Side-chain edits in a minibinder against a DUF1934 family protein

The target was a bacterial DUF1934 family protein with the sequence: MENNVNIQTKQVVKQHGNKEKFSHSTQGSWQKRNAEFIRYNEQIDEAQVQVTVKIEDSGVKIIRKGDIKMNLHFVEGEDTITLYEITGGRIPLTVRTHSIIQFVTADGGKLKVHYDLIQDEEKMGTYQYEIIYKEIAK

The starting design was a 73-residue minibinder: MSEEERKFLILYLLFAAIFAPQFKSLTPEQKEELKEKMREVFKKKNFDLDNPEDLRKFRNLFVEIMIEIRKRQ

Predicted structure:
């Protein structure tokens, strides 16, 4: 059953000798079955993007679809390759996952992922991604 | 729209999505400044989308300019 949730995302980004913190709030849906699905919409410049965070025992996927197709796949302690497709080419990214931590309660949860992004064998940065989701009271 | 502008916009949006947290923290005015600066670099450098080194250069400039713009508040 899908429930409406308040969503807060928090990110710590270390790249190019700089450390920055970001926080964003939105609303979306939460569904718990064999896996958890957290869904919300996002606008990136003029692109309309539907985001799905899929959480399962084997790992976490952050799936963007719509005007841009982009998937991040996190498997604790492993590297995964994501292909970003554009007209005329593909951009492979490696996601190196250091840790995945999740806490779930009756009315929400919290997911925290610590990872590197690598493009063309060069580390682009180190990231901590946190998503906090809580059911909106009736 | 020209083919060159189309290639630029696709690449720009891709990196905006890759760096979504940083990009989303920019004001509309800051996003326009980033876009114009990246457009100028793209046209001047004639980036080859199939060349990993050109993608890396575009990426690095994208991040560096975002950081610079945020620091000027």
């Amino acid at each position: 059953m899908e429930n409406n949730v308040n969503i807060q995302t928090k990110q710590v980004v270390k790249q190019h000798g700089n450390k920055e913190k970001f926080s964003h709030s939105t609303q979306g849906s939460w569904q718990k079955r064999n896996a958890e699905f957290i869904r919300y919409n996002e606008q990136i410049d003029e692109a309309q993007v539907q985001v799905t965070v899929k959480i399962e025992d084997s790992g976490v996927k952050i799936i963007r679809k719509g005007d841009i197709k982009m998937n991040l796949h996190f498997v604790e302690g492993e590297d995964t390759i994501t292909l970003y497709e554009i007209t005329g080419g593909r951009i492979p990214l490696t996601v190196r996952t250091h840790s995945i931590i999740q806490f779930v309660t009756a009315d929400g949860g919290k997911l925290k992922v610590h990872y590197d992004l690598i493009q063309d064998e060069e580390k682009m940065g180190t990231y901590q991604y946190e998503i906090i989701y809580k059911e909106i009271a009736k | 729209m020209s083919e060159e502008e189309r290639k630029f916009l696709i690449l720009y949006l891709l990196f905006a999505a890759i760096f979504a947290p940083q990009f989303k923290s920019l004001t509309p005015e800051q996003k326009e400044e980033l876009k114009e600066k990246m457009r100028e670099v793209f046209k001047k450098k004639n980036f080859d989308l199939d060349n990993p080194e050109d993608l890396r250069k575009f990426r690095n400039l994208f991040v560096e300019i975002m950081i610079e713009i945020r620091k000027r508040q």

Every structure and binding outcome described here came from prediction, and none was measured.

The first mutant put leucine in place of binder Arg59, which had hydrogen-bonded to target Gln119, formed a salt bridge with Glu122 and touched Met124, and methionine in place of Ile67, which had rested on target Asn18. Predicted affinity fell sharply from that of the starting design, which remained the reference. Leu59 only touched target Gln119 and Met124, while Met67 met target His16. The lost polar bonds may have contributed.

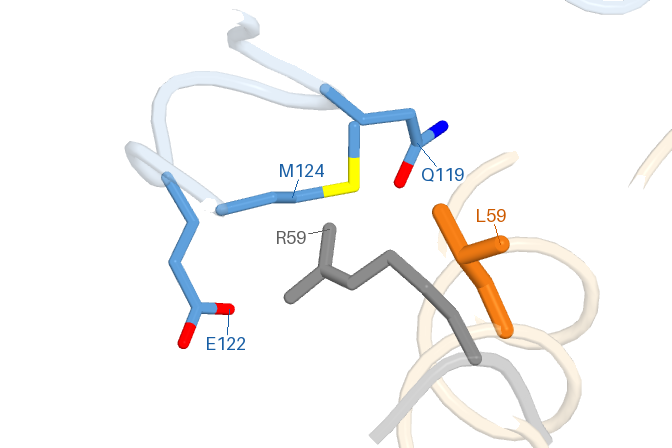
Leucine in place of Arg59 near target Gln119, Glu122 and Met124, with the old side chain gray, the new one orange and target residues blue. These views use one predicted model apiece and draw its polar contacts as dashes; the discussion ignores those that don't recur across predictions.

Next came tyrosine in place of Leu14, which had contacted target Tyr84, Ile86 and Ile91, and glutamine in place of Leu55, another neighbor of target Ile91. The calculation favored the pair, which became the reference. Tyr14 exchanged target Ile86 for Met70, and Gln55 kept its contact. The ring perhaps suited this hydrophobic patch, although neither edit was tested alone.

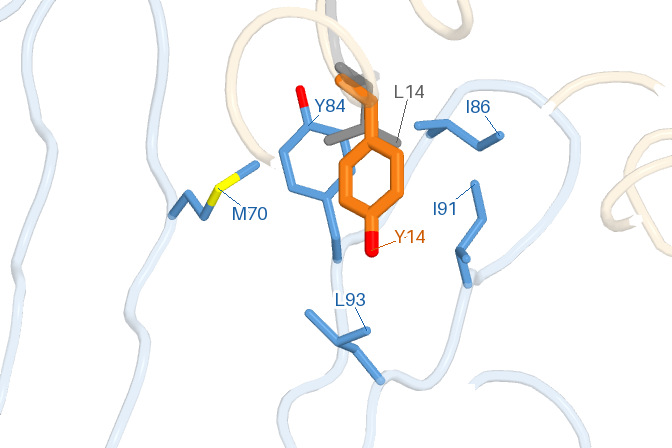
Tyrosine in place of Leu14, with target Met70, Tyr84, Ile86 and Ile91.

Methionine in place of Pro21 was combined with aspartate in place of Glu64. The proline had touched target Gln11 and made a backbone hydrogen bond to His24; the glutamate had lain against target His16. Predicted affinity rose, and both edits were carried forward. Met21 kept those contacts and also packed against target Thr9, Lys10, Phe22 and His24, while Asp64 hydrogen-bonded to target His16. Broader coverage of the target's strands, the new bond or both could explain the gain.

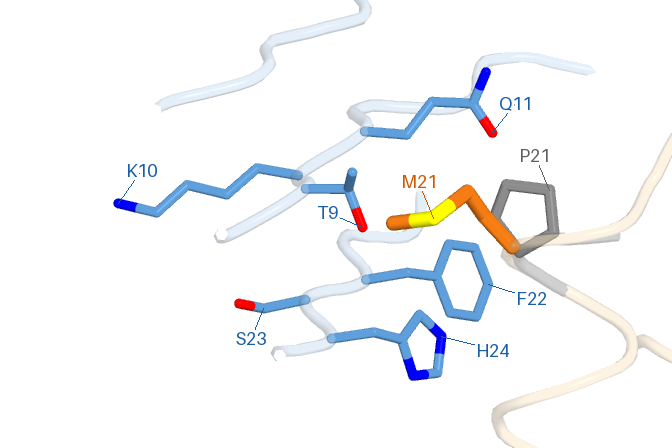
Methionine in place of Pro21, with target Thr9, Gln11, Phe22 and His24.

Tryptophan was then tried in place of Tyr14, which had contacted target Met70, Tyr84 and Ile91, with methionine in place of Pro52, which had grazed target Asp120. Predicted affinity was essentially unchanged, and the reference stood. Trp14 had the same partners, and Met52 reached target Pro92 and Asp120, so the extra bulk apparently offered little.

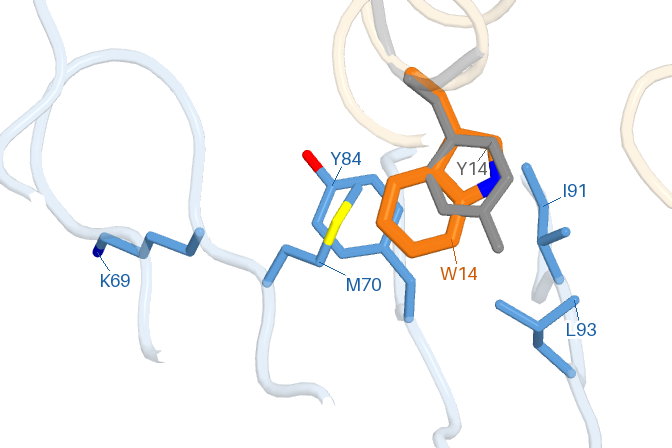
Tryptophan in place of Tyr14, with target Met70, Tyr84 and Ile91.

Another mutant carried glutamate in place of Met21, which had spanned the target strands bearing Gln11 and Phe22, and leucine in place of Phe23, which had touched target Ile44 and Asp45. The calculation showed no clear preference, and neither edit was kept. Leu23 made no lasting contact. Glu21 hydrogen-bonded to target Thr9, possibly offsetting lost packing and the nearby like charge of target Glu42.

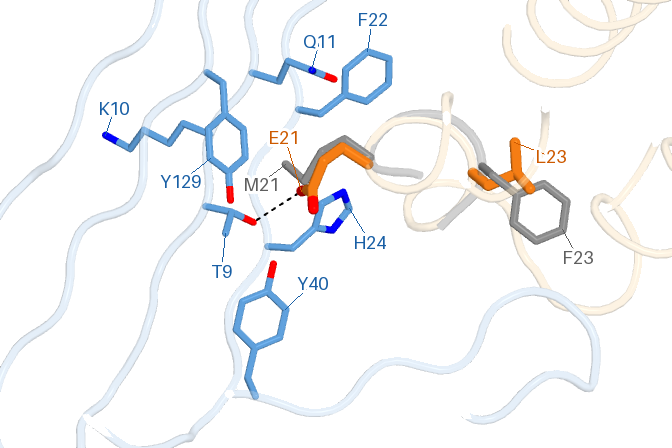
Glutamate in place of Met21 and leucine in place of Phe23, with target Thr9, Gln11, His24 and Tyr129.

Tyrosines were introduced in place of Leu13, then resting on target Asp45, and Val63, which had adjoined target Gln15 and His16. This was predicted to impair binding severely. Tyr13 hydrogen-bonded to target Asp45 and Glu46, and Tyr63 kept the valine's partners, but binder Met21 and Asn60 lost their hydrogen bonds to target His24 and His16, respectively. One of the rings may have shifted the binder.

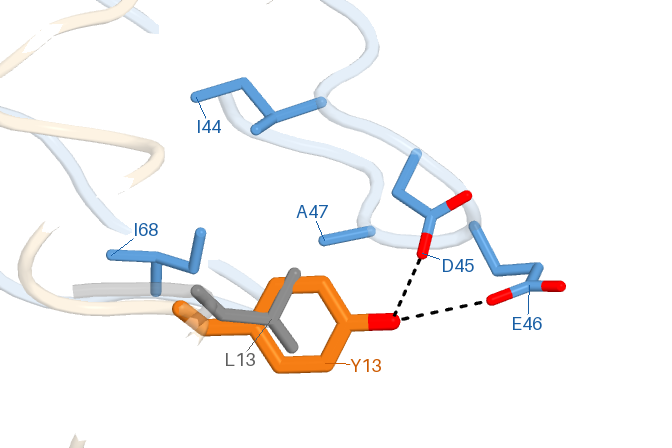
Tyrosine in place of Leu13, with target Asp45, Glu46 and Ile68.

Tyrosine in place of Val63 recurred alongside methionine in place of Gln55, which in the reference touched target Ile91 and hydrogen-bonded to the backbone of Arg90. The mutant was strongly disfavored by the calculation. Met55 lacked that bond. Tyr63 still adjoined target Gln15 and His16, but these lost their hydrogen bonds to binder Gln22 and Asn60. The two mutants sharing Tyr63 suggested, without proving, that a ring was too bulky there.

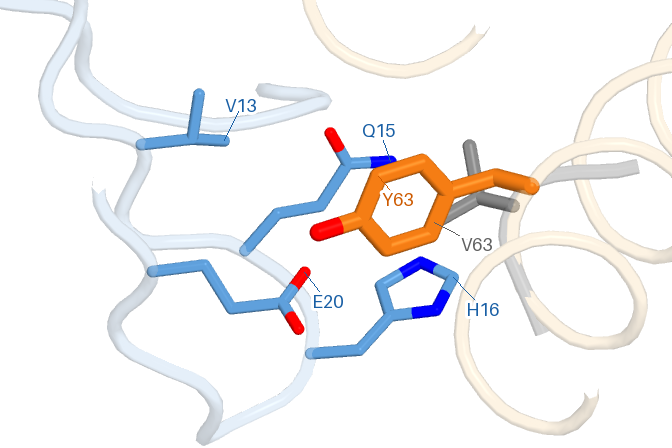
Tyrosine in place of Val63, with target Val13, Gln15 and His16.

Phenylalanine in place of Tyr14 removed a hydroxyl at the target's Met70 patch, while glycine in place of Ala20 removed a methyl that had brushed target Ile44 and Arg64. Predicted affinity held level, leaving the reference as it was. Phe14 kept the tyrosine's partners and added target Leu93; Gly20 had no persistent contact. Neither group seemed essential.

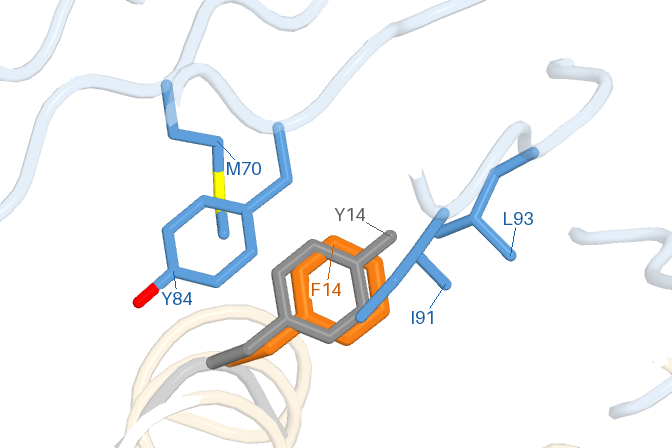
Phenylalanine in place of Tyr14, with target Met70, Tyr84, Ile91 and Leu93.

The next mutant had glutamate in place of Leu13 and valine in place of Ile67, residues that had touched target Asp45 and Asn18, respectively. A large fall in predicted affinity followed. Glu13 lay near the negative charge of target Asp45, Val67 scarcely reached the target, and binder Arg56 lost its salt bridge to target Glu122. Repulsion and reduced packing were both plausible causes.

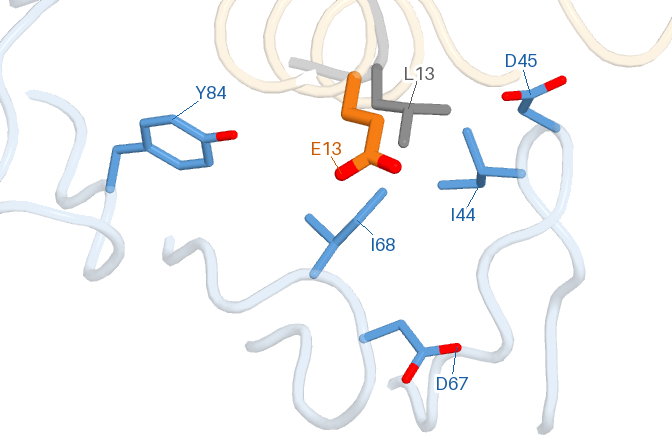
Glutamate in place of Leu13, with target Asp45, Asp67 and Ile68.

Arginine in place of Lys35, the salt-bridge partner of target Asp45, accompanied aspartate in place of Arg59, which had engaged target Gln119, Glu122 and Met124. The calculation heavily disfavored them. Arg35 added a bridge to target Glu46, but Asp59 retained only target Met124. A short acidic side chain probably suited this site poorly, giving up the hydrogen bond to Gln119 in an already acidic region.

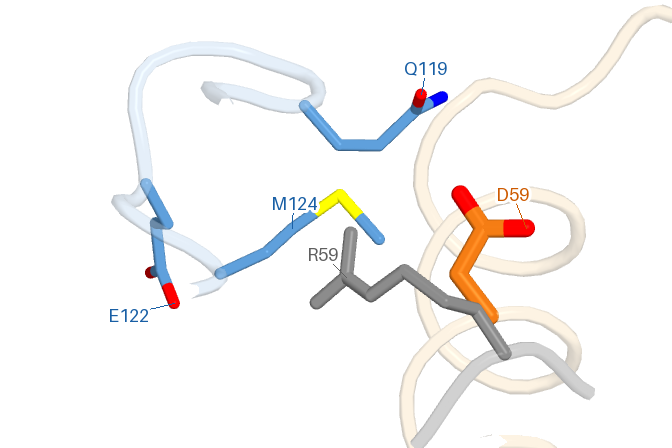
Aspartate in place of Arg59, with target Gln119, Glu122 and Met124.

Arginine was also put in place of Ala17, which had sat against target Ile68 and Met70, with histidine in place of Asp50, which had skimmed target Gly88 to Arg90. Predicted affinity fell steeply. Arg17 hydrogen-bonded to target Tyr84 and His50 to the backbone of target Thr87, yet binder Met21 parted from target His24. Fitting a long, charged side chain against a hydrophobic surface may have cost more than these bonds returned.

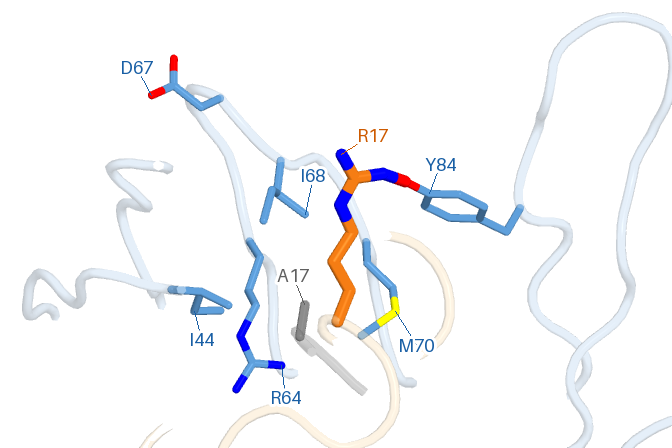
Arginine in place of Ala17, with target Ile68, Met70 and Tyr84.

Glycine in place of Ala16, which had lightly touched target Ile44, was paired with alanine in place of Arg56, which had formed a salt bridge with target Glu122. These edits were predicted to impair binding greatly. Gly16 stayed marginal, Ala56 only grazed target Gln119 and Asp120, and binder Ala17 lost target Met70. The missing bridge was a likely cause, though glycine may also have loosened its helix.

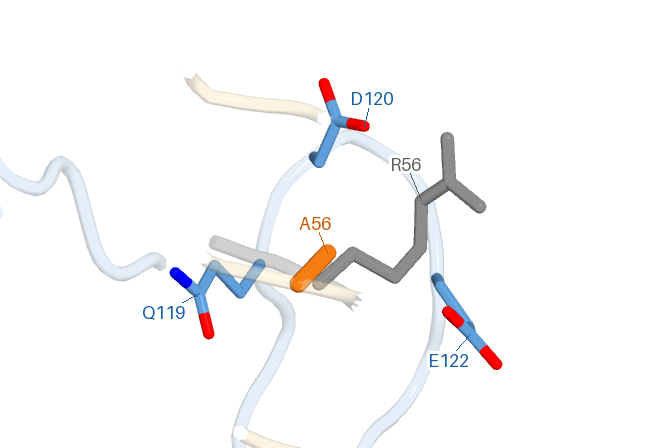
Alanine in place of Arg56, with target Gln119, Asp120 and Glu122.

Threonine in place of Arg59, the partner of target Gln119, Glu122 and Met124, came with isoleucine in place of Val63, beside target Gln15 and His16. Predicted affinity rose, and this mutant became the reference. Ile63 kept the valine's partners. Thr59 lost the salt bridge but, unlike leucine or aspartate, hydrogen-bonded to target Gln119, suggesting that this bond mattered more than positive charge. The contributions of the two edits could not be separated.

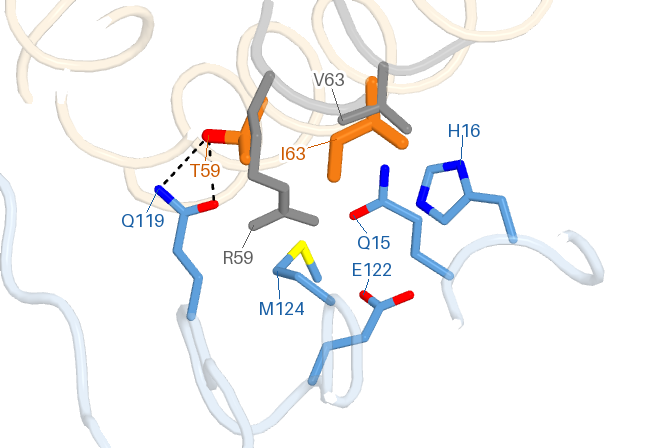
Threonine in place of Arg59 and isoleucine in place of Val63, with target Gln15, His16, Gln119 and Met124.

A further mutant put lysine in place of Ala17, against target Ile68 and Met70, and glutamine in place of Arg70, which had paired with target Glu20 and touched Phe22. It was far less favored by the calculation than the reference. Lys17 kept the alanine's partners, whereas Gln70 hardly reached the target. The lost salt bridge, a charge on the hydrophobic patch or both may have been responsible.

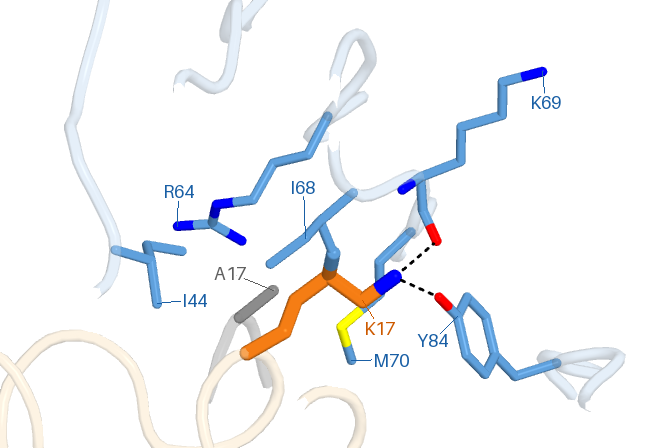
Lysine in place of Ala17, with target Ile68, Met70 and Tyr84.

Aspartate in place of Glu53, at the fringe of target Asp120, was tested with glutamate in place of Asp64, which had hydrogen-bonded to target His16. Predicted affinity hardly moved, and the reference was retained. Asp53 lay near the like charge of target Asp120, and Glu64 touched target His16 without the bond. This reversal hinted that the earlier gain owed more to Met21 than to Asp64.

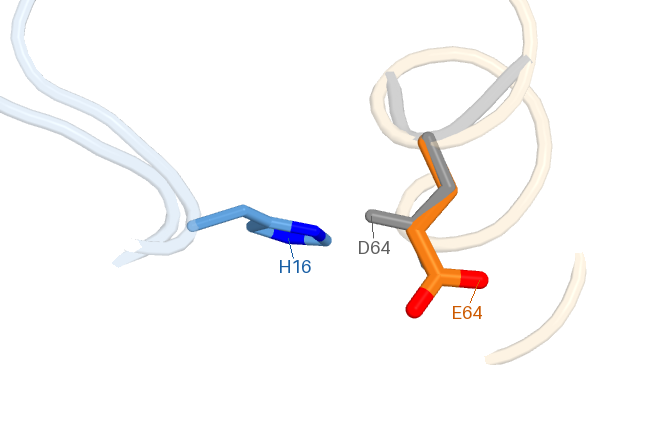
Glutamate in place of Asp64, with target His16.

Phenylalanine in place of Leu13, by then against target Ile68, was joined by isoleucine in place of Tyr14, which had contacted target Met70 and Tyr84. The calculation rated the mutant about equal to the reference, and it was not adopted. Phe13 additionally covered target Ile44 to Ala47, while Ile14 kept only target Tyr84, so gains and losses in packing perhaps cancelled.

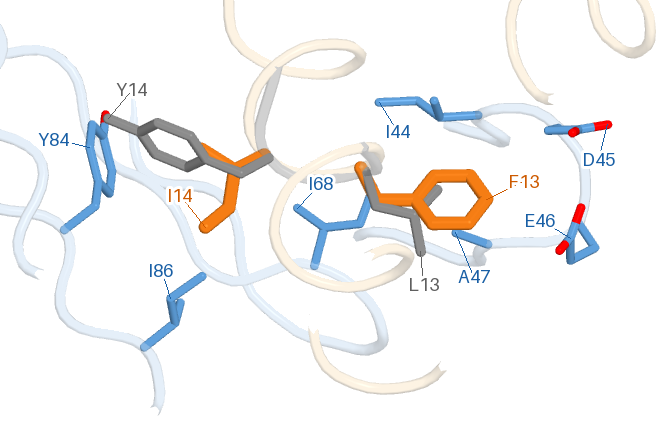
Phenylalanine in place of Leu13 and isoleucine in place of Tyr14, with target Ile44, Asp45, Ile68 and Tyr84.

The best design overall carried Tyr14, Met21, Gln55, Thr59, Ile63 and Asp64. Its interface was modelled with confidence, and its predicted affinity was far above that of the starting design. Its sequence was: MSEEERKFLILYLYFAAIFAMQFKSLTPEQKEELKEKMREVFKKKNFDLDNPEDQRKFTNLFIDIMIEIRKRQ

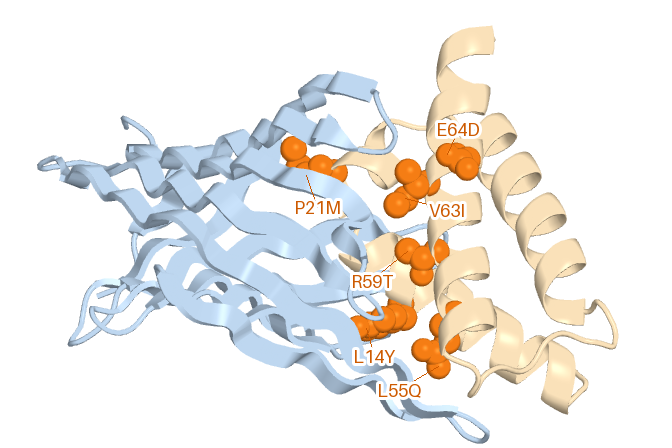
The final complex, with the target pale blue, the binder pale orange and side chains that differ from the start as orange spheres.

Taken together, the predictions favored a binder that covered the target's hydrophobic patch around Ile68, Met70 and Tyr84 with a nonpolar residue at position 13, an aromatic or other bulky hydrophobic residue at 14 and a small one at 17. They also favored methionine at 21 across the target's strands, a hydrogen-bonding partner for target Gln119 at 59, and a branched aliphatic residue at 63. The favored designs kept binder Arg56 and Arg70 paired with target Glu122 and Glu20. Because the edits came in pairs, the features to avoid remained inferences: an acid at 13, long basic side chains at 17, leucine or aspartate at 59, tyrosine at 63, and removal of the arginine at 56 or 70.